Scientist: Which surface does this antibody Fv cover on the target, an insertion element IS402-like domain-containing protein from Luteibacter?

Target: MINDELWQQLAESLPGVPWGRKLHGKRDRAVFEVMAYLAVNGGHWFDVAPGGAGPSGLLCWRRYLAWREAGAWPELWRTLHAGLLAMGHGVAPRVPGHAVADMAPASFWASQRRSDAVAEAAG

Starting design: VH: EVKLEESGGGLVQPGGSMKLSCVASGITLSKYFVSWVRQSPEKGLEWVAEIFPLKPDEATHYAASVKGRFTISRDDSKSSVYLQMNNLRPEDTGIYYCTTLNLALEVFDYWGQGTSLTVSS VL: DIVLTQSPASLAVSLGQRATISCRASESLDFAGEDDLNWFQQRPGQPPKLLIYAASNLYSGVPARFSGSGSGTDFSLNIHPMEEDDTAMYFCQQMYKLPYTFGGGTKLEIK

Computed backbone of the complex, before any changes:
Amino acid sequence: MINDELWQQLAESLPGVPWGRKLHGKRDRAVFEVMAYLAVNGGHWFDVAPGGAGPSGLLCWRRYLAWREAGAWPELWRTLHAGLLAMGHGVAPRVPGHAVADMAPASFWASQRRSDAVAEAAG
Amino acid sequence: EVKLEESGGGLVQPGGSMKLSCVASGITLSKYFVSWVRQSPEKGLEWVAEIFPLKPDEATHYAASVKGRFTISRDDSKSSVYLQMNNLRPEDTGIYYCTTLNLALEVFDYWGQGTSLTVSS
Amino acid sequence: DIVLTQSPASLAVSLGQRATISCRASESLDFAGEDDLNWFQQRPGQPPKLLIYAASNLYSGVPARFSGSGSGTDFSLNIHPMEEDDTAMYFCQQMYKLPYTFGGGTKLEIK
């Protein structure tokens, strides 16, 4: 899901040292692959098993918190979401405890309710 | 200057209870994950528990050896973290440190001097 | 749980020489070329002090004579040149998954 173009856009918004282990690192790109998967399919951070094909949910969650604390997450989310839309992927429903409920801001969920209301009224 | 200071240790009989405190100054503790790590000659360094600044249902984790007996809690208004220890066993004996997770680097960077707990009859 | 096995348990090194301490993990700590393995120094009567994080990154304020290397399951801490102040216990520690675990420690002293 994270092609080279999307990765370059995400990397431009990543905080510098000390908020990241390495600028534009392979680890952070792989973390975004897990984040993209969870955003599209749903699930908890900790459902992602350690030692699998990608980073563990614990690692991804700590990276998310670090980027949020650095103030970088709103732009990273906008970039990730725009990239997912460009590839034809929608965001999973908001489920309490699921990672996407953390990742997407309140304004995103508010706009989803307005869009749902408009679609309902039209139907 | 960042400073973490543990207190509340002492001598206690098996089956007893004790509450440890960790007080922080020079940092905004509410931005940190805080862990308790204990040390004994027999087992070395052993992670015990952690508390997060986030969701209540994912706010705490415990080592299997203490789960159900120990409760970690925080009071951000007092810049403090606590470890309530119940049903203490001799194997809980050791020096207890509080330590912070540096979120940017994902490491335990600040450590207190430790407080000693002895569980003995 | 990930078991970290350090060797040797005790090491004596002459001033100015190289000390090498090994840590082996029971499963790989690697992801995408980074390993969640840290090294700590502990002097008598003091808490642990972070030296190296993510296998090879020197923590702020730590002298450059300390270095870390390795990946996957096999890691090393190097001290060169050995100085008197380096007499301490040394521990590796993983942050890859819960529970976080430490190695058994290596006592390093001047020969």

Colleague: Helices and adjoining loops, with an arginine-rich patch around target Arg21 and Arg27 and a hydrophobic one around Phe46, Trp61 and Leu65. Numbering runs sequentially along each chain. All structures and binding outcomes here are computed, with nothing measured.

Scientist: The first mutant combines heavy-chain Ala104→His and light-chain Tyr96→Phe. The alanine touches target Trp19; the tyrosine hydrogen-bonds to target Gly51's backbone. Is complex formation favoured?

Colleague: Strongly disfavoured, in the prediction, with no reliable pose. Histidine may crowd Trp19, and phenylalanine lacks the bonding hydroxyl; either could be responsible.

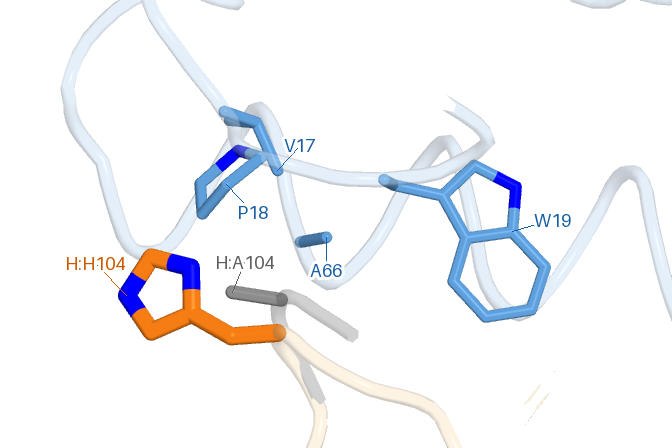
Heavy-chain Ala104→His near target Trp19, with the old side chain gray, the new orange and target residues blue. These views use one predicted model apiece and draw its polar contacts as dashes; the text counts only contacts that most of the models share.

Scientist: Light-chain Phe31→Leu replaces a ring lying against target Arg27, Ala30, Gly54 and Pro55. Are mutant and working design predicted to bind about equally?

Colleague: Yes, so phenylalanine stays. Leucine keeps Arg27 and Pro55 and reaches target Leu59, suggesting that aromaticity is dispensable.

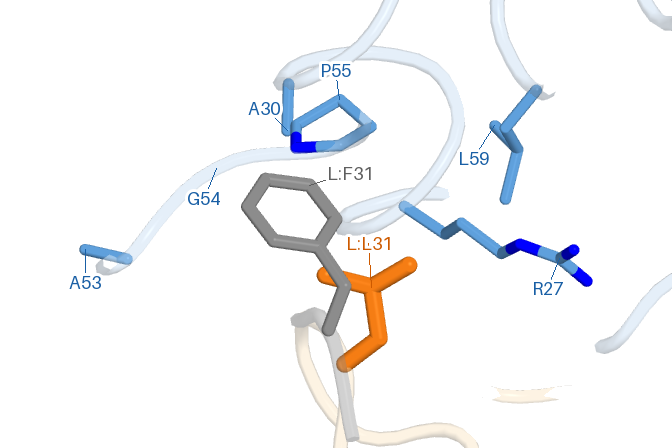
Light-chain Phe31→Leu among target Arg27, Pro55 and Leu59.

Scientist: Light-chain Ala54 sits against target Arg21. How does Ala54→Met affect affinity?

Colleague: No discernible effect is predicted, so it is left out. Methionine only grazes target Arg21 and Arg27, apparently gaining nothing from its length.

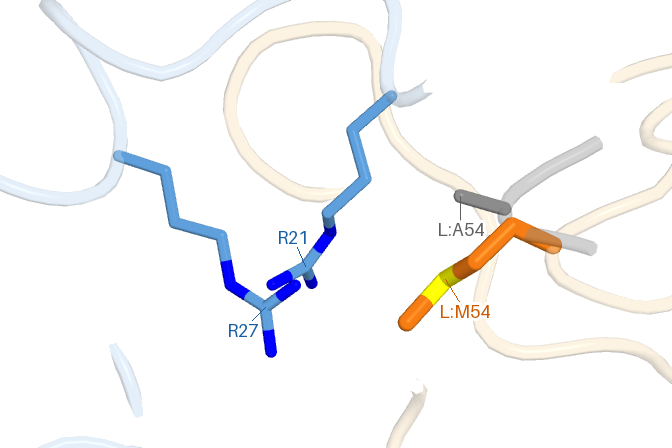
Light-chain Ala54→Met beside target Arg21 and Arg27.

Scientist: Do heavy-chain Glu58→Pro and Leu105→Glu favour the complex? Glu58 contacts target Phe46, while Leu105 brushes target Pro18 and Arg21.

Colleague: They heavily disfavour it in the model, which finds no convincing arrangement. Proline might distort CDR-H2, or the added charge might suit its surroundings poorly.

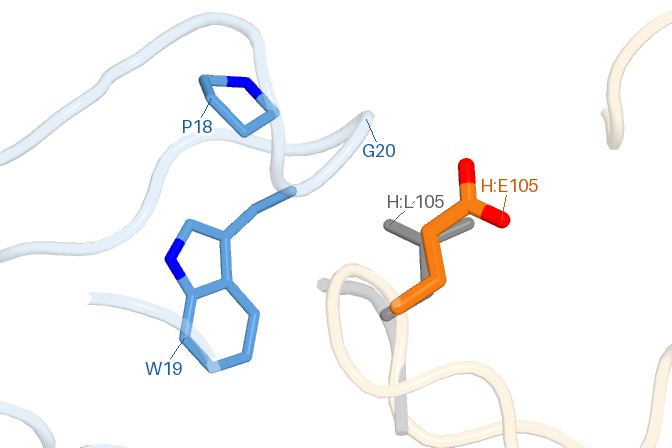
Heavy-chain Leu105→Glu near target Pro18, Trp19 and Gly20.

Scientist: Take heavy-chain Phe52→Pro, at target Trp61, with light-chain Ala32→Leu, at target Lys26 and Arg27. Is predicted binding about the same?

Colleague: No, it is better, and this becomes the working design. Both keep their partners, while heavy-chain Lys31 and Glu50 gain salt bridges to target Glu69 and Arg62. Proline may reshape its loop and leucine may cover the basic residues' hydrocarbon stems, but their contributions are inseparable.

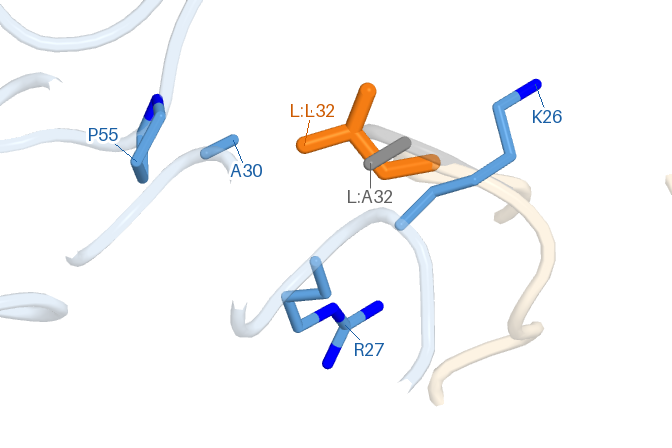
Light-chain Ala32→Leu beside target Lys26 and Arg27.

Scientist: What do heavy-chain Thr28→Pro and light-chain Asp35→Asn do to affinity? Neither original residue steadily touches the target.

Colleague: Predicted affinity increases, and both are carried forward. The replacements make no lasting contact either, so the contacts leave the gain unexplained.

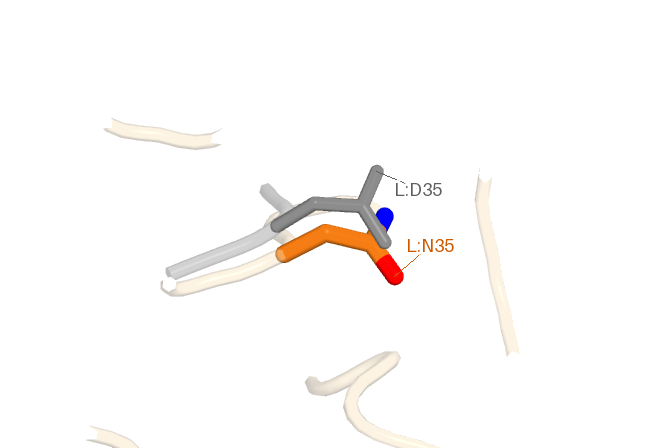
Light-chain Asp35→Asn, with no target residue close enough to draw.

Scientist: Heavy-chain Leu103 rests on target Arg62, Leu65 and Ala66, and light-chain Leu32 on target Lys26. Is the complex favoured by Leu103→Val plus Leu32→Arg?

Colleague: The prediction is sharply against it, and no dependable pose emerges. Valine may fall short of the helix, or the basic patch may repel arginine.

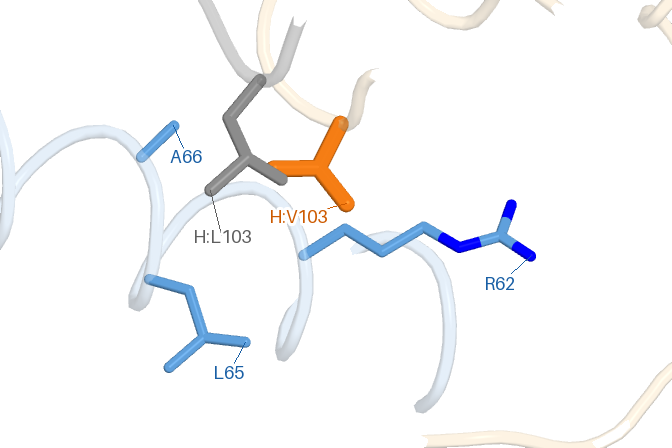
Heavy-chain Leu103→Val facing target Arg62, Leu65 and Ala66.

Scientist: Heavy-chain Leu54 touches target Trp61, and heavy-chain Ala59 touches target Phe46 and Trp61. Suppose Leu54→Tyr with Ala59→Ser leaves predicted binding equal. True?

Colleague: False; it is worse. Both retain their contacts and tyrosine hydrogen-bonds to target Asp102, but heavy-chain Lys55 and Glu58 lose Trp61 and Phe46 respectively. The new bond may not repay that disturbed packing.

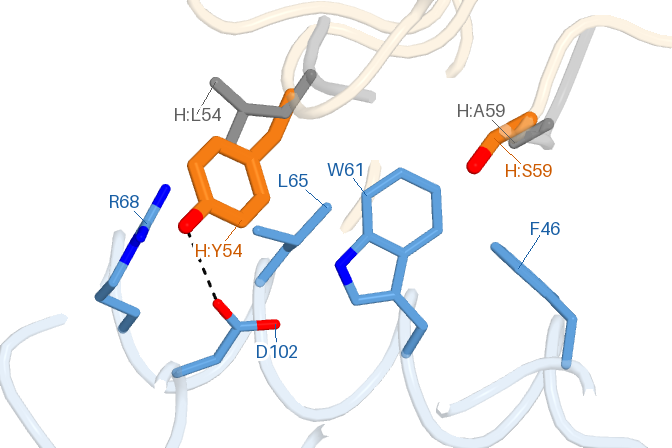
Heavy-chain Leu54→Tyr and Ala59→Ser around target Phe46, Trp61 and Asp102.

Scientist: How does affinity respond to heavy-chain Phe33→Leu and Leu54→Asn? Phe33 spans target Leu58, Trp61, Arg62 and Leu65; Leu54 meets Trp61.

Colleague: Computed affinity decreases, and the pose shifts. Leu33 keeps only Trp61, while Asn54 leaves it to hydrogen-bond with target Glu69. Reduced hydrophobic coverage is a plausible cause.

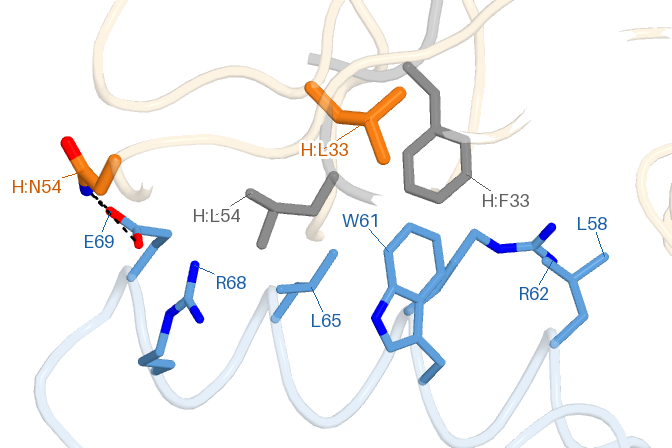
Heavy-chain Phe33→Leu and Leu54→Asn near target Trp61, Leu65 and Glu69.

Scientist: Does light-chain Phe31→Leu favour the complex in the present working design? The ring now touches target Arg27, Gly54 and Pro55.

Colleague: It is predicted to, and it is kept. Leucine touches the same residues, so contacts don't explain why a previously neutral mutation helps. Intervening changes, perhaps neighbouring light-chain Leu32, may matter.

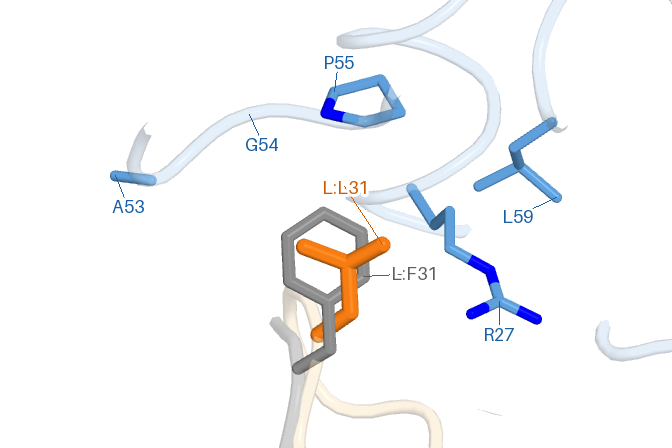
Light-chain Phe31→Leu against target Arg27, Gly54 and Pro55.

Scientist: Consider heavy-chain Glu50→Ala and light-chain Gly33→Ala. Glu50 currently has no steady target contact, and Gly33 skims target Lys22. Is predicted binding unchanged?

Colleague: No, it is far worse. Neither alanine engages the target, and packing against target Pro55, Leu65 and Glu69 is lost elsewhere. Glycine may permit a particular loop shape, or glutamate may help offset the target's positive charge.

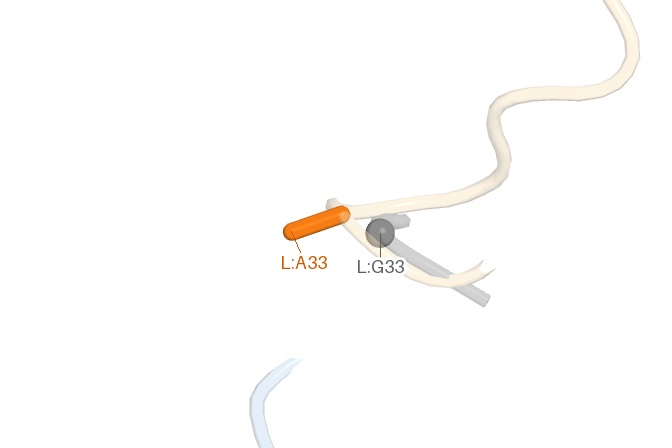
Light-chain Gly33→Ala, with no target residue within drawing range.

Scientist: Heavy-chain Phe33 lies on target Trp61, Arg62 and Leu65, and light-chain Leu32 on target Lys26 and Arg27. What do Phe33→Tyr and Leu32→Phe do to affinity?

Colleague: Modelled affinity falls steeply, with no trustworthy pose. Either enlarged side chain might crowd its site.

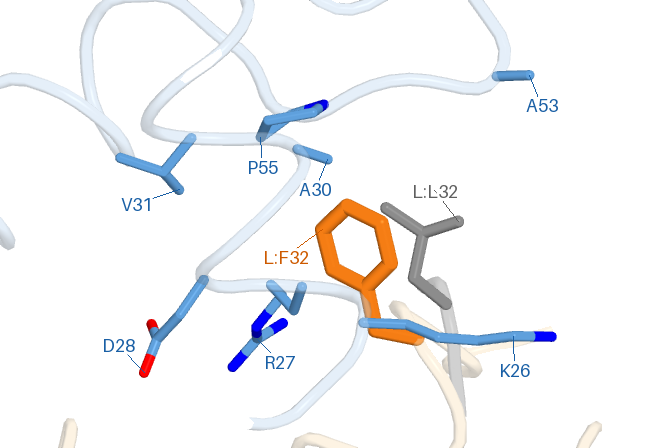
Light-chain Leu32→Phe, overlaid on the earlier pose, near target Lys26 and Arg27.

Scientist: And light-chain Leu32→Tyr alone, at that same Lys26 and Arg27 site: favoured or disfavoured?

Colleague: Neither, by prediction, so leucine remains. Tyrosine adds target Ala30 and a hydrogen bond to target Ala53's backbone, while heavy-chain Ala104 loses target Trp19, perhaps cancelling the benefit. A ring apparently fits here.

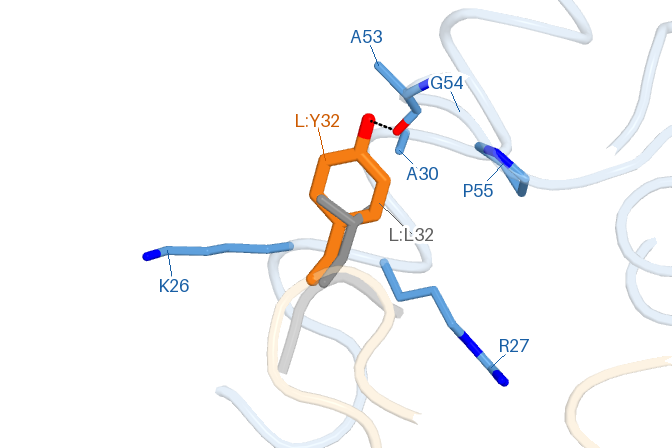
Light-chain Leu32→Tyr near target Lys26, Arg27, Ala30 and Ala53.

Scientist: Light-chain framework Tyr53 hydrogen-bonds to target Trp19's backbone and touches Gly20, which light-chain Asn57 just grazes. With Tyr53→His and Asn57→Phe, is predicted binding about equal?

Colleague: It is, and neither is adopted. Both new rings contact target Arg21, and phenylalanine covers Gly20, possibly compensating for the lost hydrogen bond.

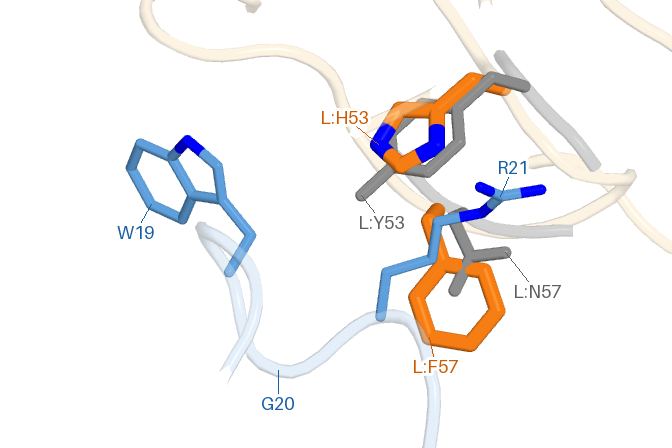
Light-chain Tyr53→His and Asn57→Phe along target Trp19, Gly20 and Arg21.

Scientist: Heavy-chain Pro52 and Leu54 both lean on target Trp61. How do Pro52→Leu and Leu54→Glu affect affinity?

Colleague: Predicted affinity hardly moves, so the working design stands. Leu52 meets target Phe46; Glu54 keeps Trp61 and forms a salt bridge with target Arg68. These may balance heavy-chain Ala59 losing Phe46 and Trp61.

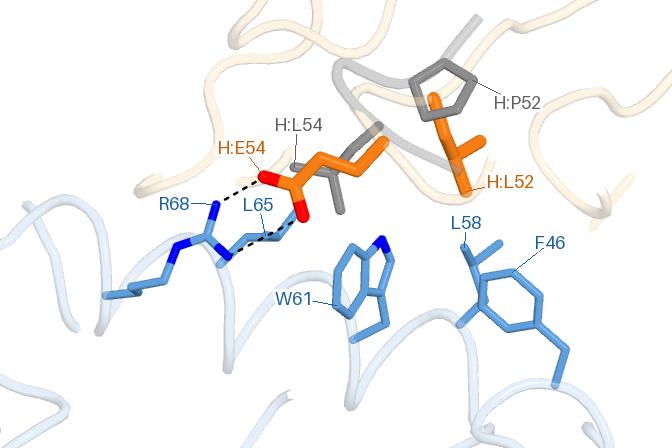
Heavy-chain Pro52→Leu and Leu54→Glu near target Phe46, Trp61 and Arg68.

Scientist: Is the complex favoured by heavy-chain Phe33→Tyr alone, where the ring meets target Trp61, Arg62 and Leu65?

Colleague: It is strongly disfavoured in the prediction, leaving no credible pose. The hydroxyl probably lacks room or a bonding partner. This mutation could by itself account for the earlier loss alongside light-chain Leu32→Phe.

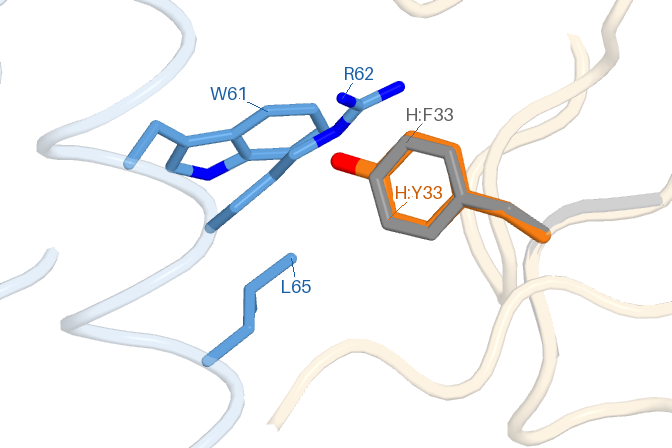
Heavy-chain Phe33→Tyr, overlaid on the earlier pose, beside target Trp61, Arg62 and Leu65.

Scientist: Which design is best overall?

Colleague: The one carrying heavy-chain Thr28→Pro and Phe52→Pro with light-chain Phe31→Leu, Ala32→Leu and Asp35→Asn. It is predicted to bind far better than the start, with moderate confidence in its interface.

Final design: VH: EVKLEESGGGLVQPGGSMKLSCVASGIPLSKYFVSWVRQSPEKGLEWVAEIPPLKPDEATHYAASVKGRFTISRDDSKSSVYLQMNNLRPEDTGIYYCTTLNLALEVFDYWGQGTSLTVSS VL: DIVLTQSPASLAVSLGQRATISCRASESLDLLGENDLNWFQQRPGQPPKLLIYAASNLYSGVPARFSGSGSGTDFSLNIHPMEEDDTAMYFCQQMYKLPYTFGGGTKLEIK

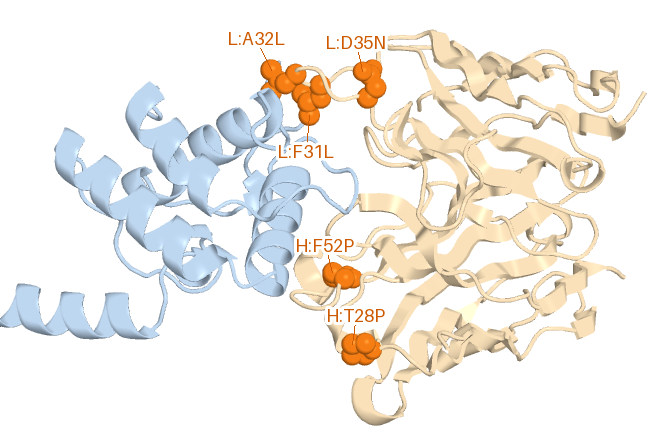
The final complex, target pale blue and binder pale orange, with side chains differing from the start as orange spheres.

Scientist: So what does this target want from a binder?

Colleague: The predictions favour hydrophobic cover for target Trp61, Leu65 and Ala66, supplied by heavy-chain Phe33, Pro52, Leu54 and Leu103, with small Ala59 beside target Phe46. Light-chain leucines at 31 and 32 suit the surface around target Arg27, though 32 also accepts tyrosine.

The favoured design also complements charge. Heavy-chain Glu106 and light-chain Glu34 and Asp36 meet the target's arginines, while heavy-chain Lys31 and Lys55 pair with target Glu69 and Asp102.

The clearest thing to avoid is tyrosine at heavy-chain 33. Arginine at light-chain 32, changes to heavy-chain 103 through 105, and replacing heavy-chain Glu50 or light-chain Gly33 are also suspect, though only on evidence from paired mutations. An added hydrogen bond or salt bridge brings no predicted gain in the mutants where it appears at the altered residue and packing slips elsewhere.